Q: What is the target?

A: An ABM domain-containing protein from Streptomycetaceae, or possibly one domain of it. The site spans helices and adjoining loops.

Q: Here is the target sequence: MAIIITFELAGVGQAQYDEAVDRLTGGAGLNRPSDWPVRGLVLHAAGPTPDGGWHVTDVWESREAFEHFAAVLMPILQEVGIPTTPPLVCEAYNVVH

And the starting binder, an antibody Fv: VH: QVQLQESGPGLVKPSETLSLTCTVSGFIVSDPNWHWVRQAPGKGLEWLGVIKYWGETYYNTPFTSRLTISVDTSKNQFSLKLSSVTAADTAVYYCARVVTSVADHWGQGTLVTVSS VL: EIVLTQSPDFQSVTPKEKVTITCRASQSVRTAFHWYQQKPDQSPKLLIKHAWNLASGIPSRFSGSGSGTDFTLTINSLEAEDAATYYCQQHYKYLSTFGQGTKLEIK

In silico complex, binder last:
Amino acid sequence: MAIIITFELAGVGQAQYDEAVDRLTGGAGLNRPSDWPVRGLVLHAAGPTPDGGWHVTDVWESREAFEHFAAVLMPILQEVGIPTTPPLVCEAYNVVH
Amino acid sequence: QVQLQESGPGLVKPSETLSLTCTVSGFIVSDPNWHWVRQAPGKGLEWLGVIKYWGETYYNTPFTSRLTISVDTSKNQFSLKLSSVTAADTAVYYCARVVTSVADHWGQGTLVTVSS
Amino acid sequence: EIVLTQSPDFQSVTPKEKVTITCRASQSVRTAFHWYQQKPDQSPKLLIKHAWNLASGIPSRFSGSGSGTDFTLTINSLEAEDAATYYCQQHYKYLSTFGQGTKLEIK
């Protein structure tokens, strides 16, 4: 079952996001599927929020795929100083892309 | 606790293929990447290549024509083949586990000598 | 190819000294840069990841700094057990390289 993952990251800016991406990808960036450290990502979108934070929305093919990614992601968030606030997790009833 | 162990012939004749296997045990968290690194006697570390857990490979430029790295997930093994070897390929060969570019676990290394 | 050049190649040091090893990359590797220690007849061991983050179990006398092209490993108050060869590594994007190594010996 595909899932939707939402991160709302108060106080996080582009510099912290970019450093996390650099660590996740070895500097290749998140520009294509093979840049991603695990398989199963359907969609990734990220950007600044009006209140000075950062938003990430992902769609993953399965909860298992996201859990593999989260195991890689959590240490990196701690290293770069991004809050490890749990994301909102929803089943993906409908995905169009 | 992850354990990696290299195995294979310690002696290979010139022009033949060097073949090594790395067996992984003790750690079964999914989906790391696997590297091969070598060290000629008295020399520094030389990165050979990587295989991603899904099978994609990247090889150090001098080795692109001679090197093959593969994985057998059913045996928890990955392997190295280096063709057309010469004395310059004599080295200790290491396998390593890599997570997000960082080699955090290494095998103990195996010496391969290329000699007639 | 990204070339890493370490300095010095060799250093003879007295216990409790501060030791600085540098590594220069031929082009920016951002923070995809790591330090390893290798003692005689042993496998390399991770010391510092992403230029400055200490690996688990590594004594706090080790530290790293730098980004882009210029990186430094510092050993504050050297211990006898720190006699080893130290390697920098980059893994920026797809390919990786190591520096030539810096050998530290204790006087």

How do they meet?

A: VH sits against target L24, V38, R39, H68 and I76, and VL against E19, D22, R23, the G26–A28 loop and E79. Binder residues always carry VH or VL, and numbering is sequential along each chain. All structures and binding outcomes here are predictions from modeled complexes, not measurements.

Q: VL H91 only grazes G26. Does the binder bind better with VL H91→Y?

A: No, predicted binding is about the same. Tyrosine rests against G26, and VH Y53 gains backbone hydrogen bonds, but VH D31 loses H68 and VH W54 loses R39. These may cancel out. The starting design remains the template, the best design so far.

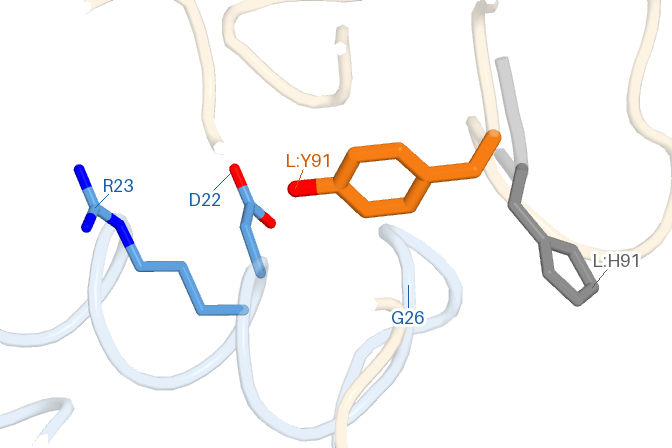
VL H91→Y near D22, R23 and G26, with the old side chain gray, the new one orange and target residues blue. Only one of the repeated predictions is pictured each time, with dashes for its possible hydrogen bonds; the text counts only contacts that most of the models share.

Q: VL T31 hydrogen-bonds to E19. How does VL T31→R alter the interaction?

A: The predicted interaction is greatly enhanced, and this becomes the template. Arginine forms salt bridges with E19 and D22 and a backbone hydrogen bond with G27. Its reach and charge probably suit that acidic pair, despite R23 nearby. The pose shifts, bringing VH S30 against A71 and V72.

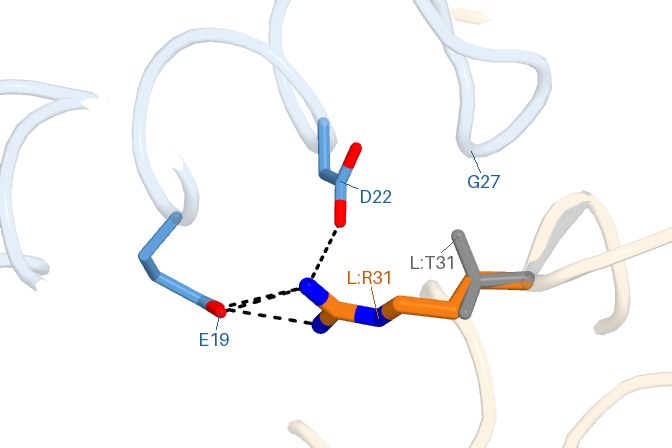
VL T31→R near E19, D22 and G27, with the old binder laid onto the new pose.

Q: VL A32 lies against G27. After VL A32→N, does the binder bind more or less avidly?

A: Far less avidly, the predictions suggest. Asparagine meets G26 instead, and the shifted binder loses the VH S30 packing and a hydrogen bond from VH S101 to G26. The larger side chain may not fit this template's pose.

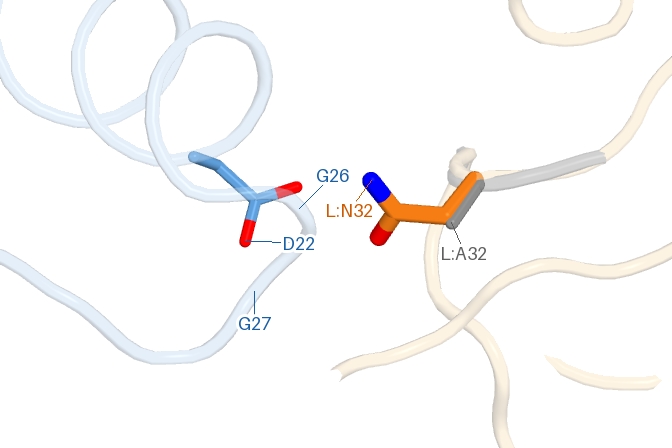
VL A32→N near D22, G26 and G27, with the old binder laid onto the new pose.

Q: VH P32 has no consistent target contact. Is VH P32→Y harmful or helpful?

A: Very harmful, as modeled. No reliable pose emerges, so contacts cannot explain the result.

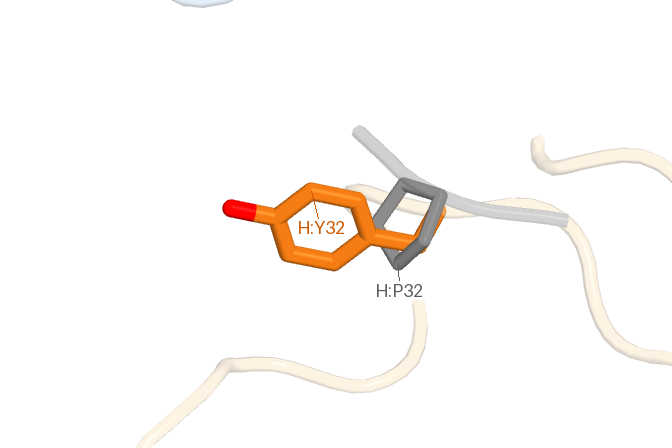
VH P32→Y laid onto the earlier pose, with no target residue close enough to draw.

Q: VH T100 nestles against R23 and L24. Is binding better with VH T100→A?

A: No, it is predicted to be far worse. Alanine only brushes R23, V72 and I76, and the binder shifts. This particular pose seems to depend on threonine's packing.

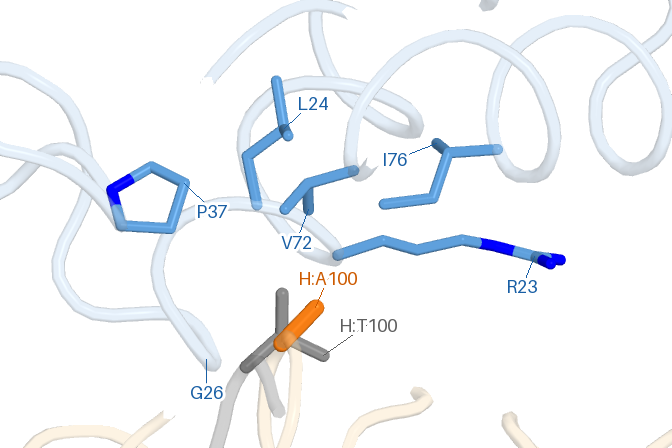
VH T100→A among R23, L24, G26, P37, V72 and I76.

Q: VH S101 hydrogen-bonds to the G26 backbone, VL R30 pairs with D22 and contacts G27 and A28, and VL Y92 touches A28. What do VH S101→G, VL R30→S and VL Y92→I do together?

A: They greatly diminish the predicted interaction, leaving the binder's placement uncertain. Disturbing several holds on one loop may be responsible, but no single substitution can be blamed.

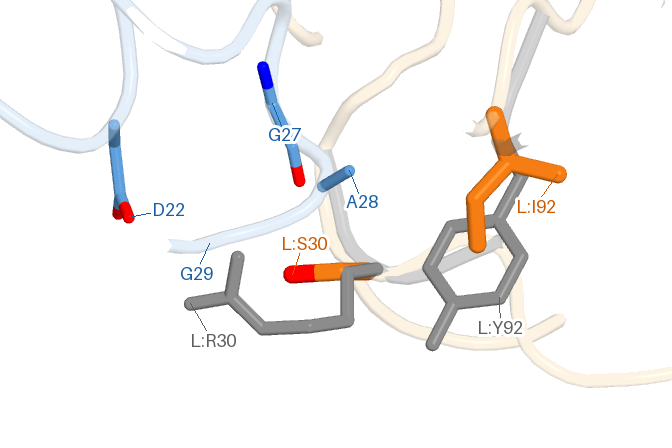
VL R30→S and VL Y92→I laid onto the earlier pose, near D22, G27, A28 and G29.

Q: VH T100 meets R23 and L24, VH S101 meets G26, and VL R31 bridges E19 and D22. After VH T100→N, VH S101→Y and VL R31→N, is binding more or less avid?

A: Less avid, by prediction. VH N100 hydrogen-bonds to the V72 backbone and touches I76, VH Y101 lies against T25 and G26, and VL N31 hydrogen-bonds to E19. These contacts may not repay the lost salt bridges, though the effects cannot be separated.

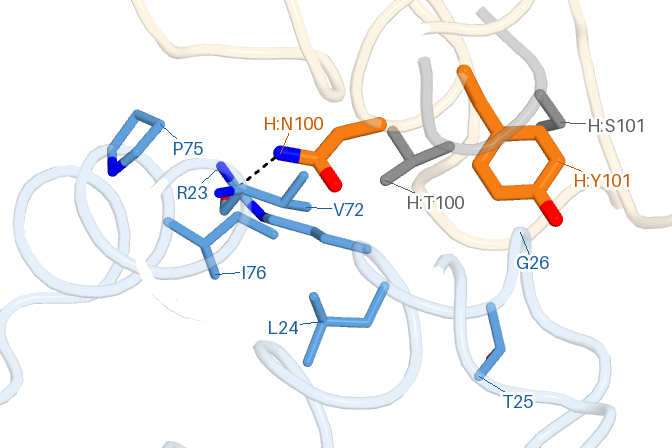
VH T100→N and VH S101→Y among R23, L24, T25, G26, V72, P75 and I76.

Q: VH S30 sits against A71 and V72. Does VH S30→D harm or help the complex?

A: It badly harms the modeled complex, which has no dependable pose. A negative charge beside those nonpolar residues is plausibly costly.

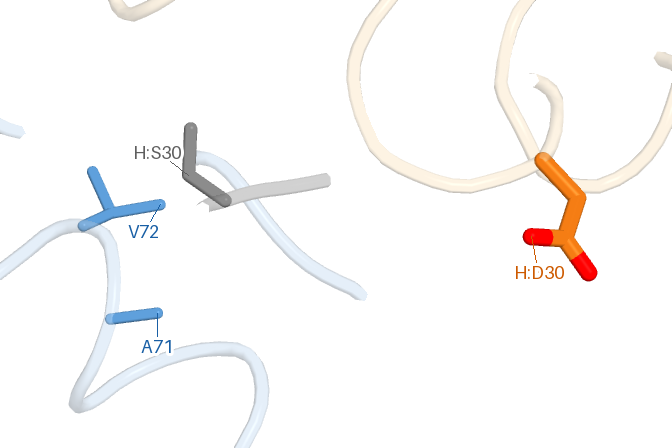
VH S30→D laid onto the earlier pose, near A71 and V72.

Q: VH Y53 contacts V38, R39 and H68, while VL R30 and VL R31 both engage D22 and G27. Does the binder do better with VH Y53→G, VL R30→K and VL R31→Q?

A: No, computed binding is far worse. VL K30 keeps the D22 salt bridge, but VH G53 scarcely reaches R39, and VL Q31 only skims E19 and R23. Losing aromatic packing and charge pairs together is the likely cost.

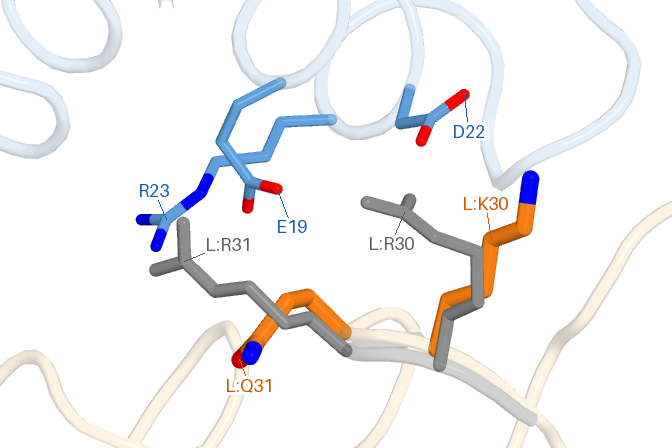
VL R31→Q and VL R30→K near E19, D22 and R23, with the old binder laid onto the new pose.

Q: VH W54 leans on V38 and R39. How does VH W54→E change the interaction?

A: The modeled interaction is sharply diminished. Glutamate settles against S34, and the shifted pose separates VH S30 from A71 and V72. In this template, the new contacts apparently cannot replace the tryptophan's packing.

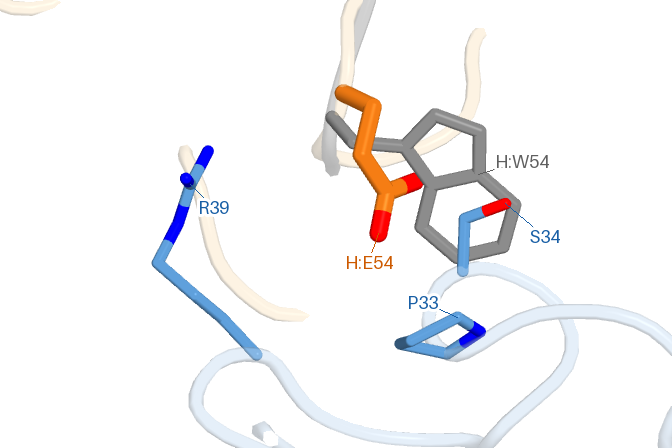
VH W54→E near P33, S34 and R39, with the old binder laid onto the new pose.

Q: VH T100 touches R23 and L24, VL R31 pairs with E19 and D22, and VL A32 touches G27. Is binding more or less avid after VH T100→Q, VL R31→L and VL A32→Y?

A: It is expected to be far less avid. In a different pose, VL Y32 hydrogen-bonds to D22 and R23 and covers G26 and G27, while VH Q100 meets V72. VL L31 makes little contact, so the missing salt bridges may contribute.

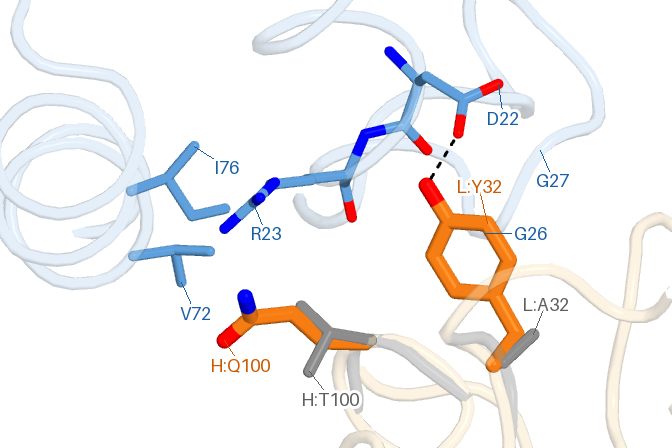
VL A32→Y and VH T100→Q near D22, R23, G26, G27, V72 and I76, with the old binder laid onto the new pose.

Q: VH V29 grazes A71, VH D31 hydrogen-bonds to H68, and VL R30 pairs with D22. Are VH V29→W, VH D31→Y and VL R30→Y harmful or helpful together?

A: Very harmful in the predictions, with no trustworthy pose. The aromatic rings may crowd the interface while removing polar contacts.

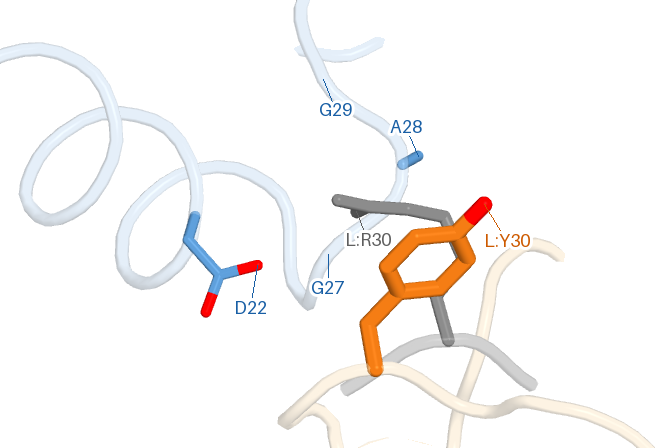
VL R30→Y near D22, G27, A28 and G29.

Q: Back to VH S30, beside A71 and V72. Does VH S30→W improve binding?

A: No, predicted binding is far worse. Tryptophan lies against H68 and A71, but VH D31 loses its H68 hydrogen bond and VH T100 leaves R23 and L24. The bulk seems to push the binder out of position.

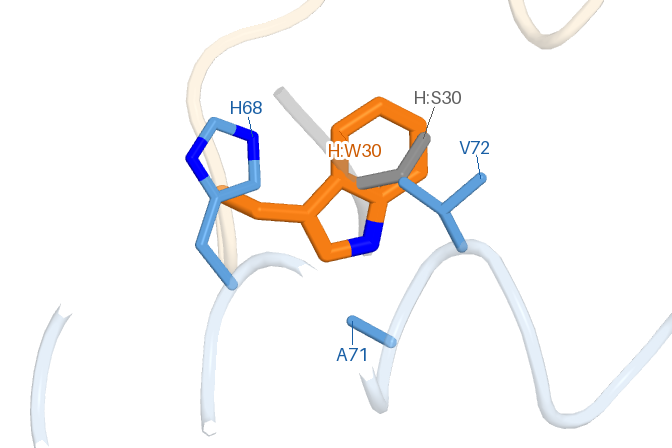
VH S30→W near H68, A71 and V72.

Q: VH S101 touches G26 and hydrogen-bonds to its backbone. What does VH S101→M do to the interaction?

A: It greatly weakens the computed interaction. Methionine contacts T25 and G26 without that hydrogen bond, and packing by VH S30 and VH T100 suffers. A small hydroxyl probably suits this backbone better.

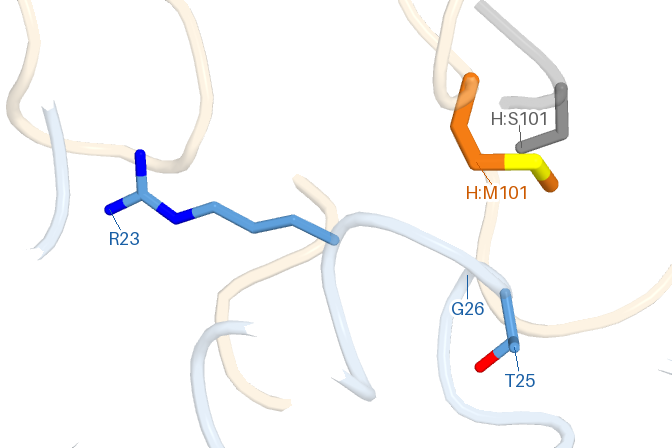
VH S101→M near R23, T25 and G26.

Q: The template still carries only VL T31→R. VH P32 has no steady contact, VH W54 leans on V38 and R39, and VL A32 touches G27. After VH P32→Y, VH W54→D and VL A32→N, is binding more or less avid?

A: Far more avid, the predictions suggest, and this becomes the template. VH Y32 rests against V38, VH D54 hydrogen-bonds to S34, and VL N32 hydrogen-bonds to D22 while touching G26. As the pose shifts, VH S30 and VH D31 trade their contacts with A71, V72 and H68 for bonds to R39, including a salt bridge from VH D31. Both VH P32→Y and VL A32→N fare badly alone, so the substitutions probably cooperate to support the new pose.

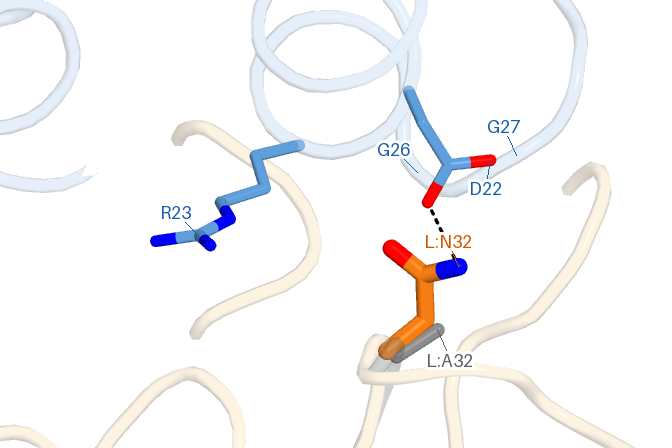
VL A32→N near D22, R23, G26 and G27, with the old binder laid onto the new pose.

Q: VH T100 now lies against L24 and P37. Is VH T100→A harmful or helpful here?

A: Helpful, as modeled, and it is kept. Alanine retains the L24 contact, VL R31 gains packing against R23 and a salt bridge with E79, and VL H50 hydrogen-bonds to the R23 backbone. The trimming that hurts the earlier template may let VL settle more favorably in this one.

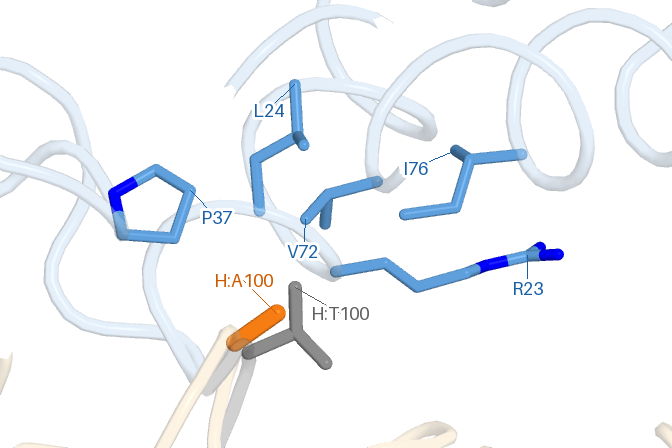
VH T100→A among R23, L24, P37, V72 and I76.

Q: Which design ranks best overall?

A: The one carrying VH P32→Y, VH W54→D, VH T100→A, VL T31→R and VL A32→N. It is predicted to bind far better than the start, with a confidently modeled interface. Its sequence is: VH: QVQLQESGPGLVKPSETLSLTCTVSGFIVSDYNWHWVRQAPGKGLEWLGVIKYDGETYYNTPFTSRLTISVDTSKNQFSLKLSSVTAADTAVYYCARVVASVADHWGQGTLVTVSS VL: EIVLTQSPDFQSVTPKEKVTITCRASQSVRRNFHWYQQKPDQSPKLLIKHAWNLASGIPSRFSGSGSGTDFTLTINSLEAEDAATYYCQQHYKYLSTFGQGTKLEIK

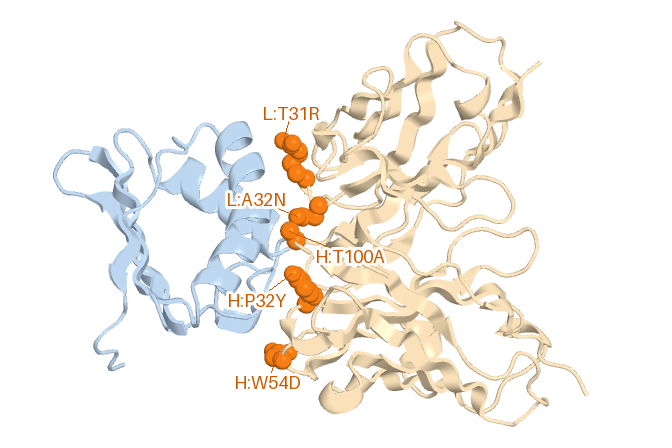
The whole final complex, with the target pale blue, the binder pale orange and side chains that differ from the start as orange spheres.

Q: What does this target want from a binder?

A: The predictions favor long, positive side chains facing its acidic helical residues, with VL R30 at D22 and VL R31 at E79, or at E19 and D22 in the earlier pose. Polar VL N32 also bonds to D22, while VL Y92, VL K93 and VL Y94 line the G26–A28 loop.

Along R32–R39, they favor aromatic packing surrounded by polar partners. VH Y32 and VH Y53 cover V38, VH D54 bonds to S34, and VH D31, VH K52 and VH E56 pair with R39, D35 and R32, respectively. In that pose, small, nonpolar VH A100 suits L24.

Judged on the earlier template, they disfavor aspartate or tryptophan at VH 30, methionine at VH 101, and combinations that remove VL R30 or VL R31. They also disfavor installing VH Y32, VL N32 or VH A100 there alone: the first two are favored together with VH D54, and the alanine once that group is in place.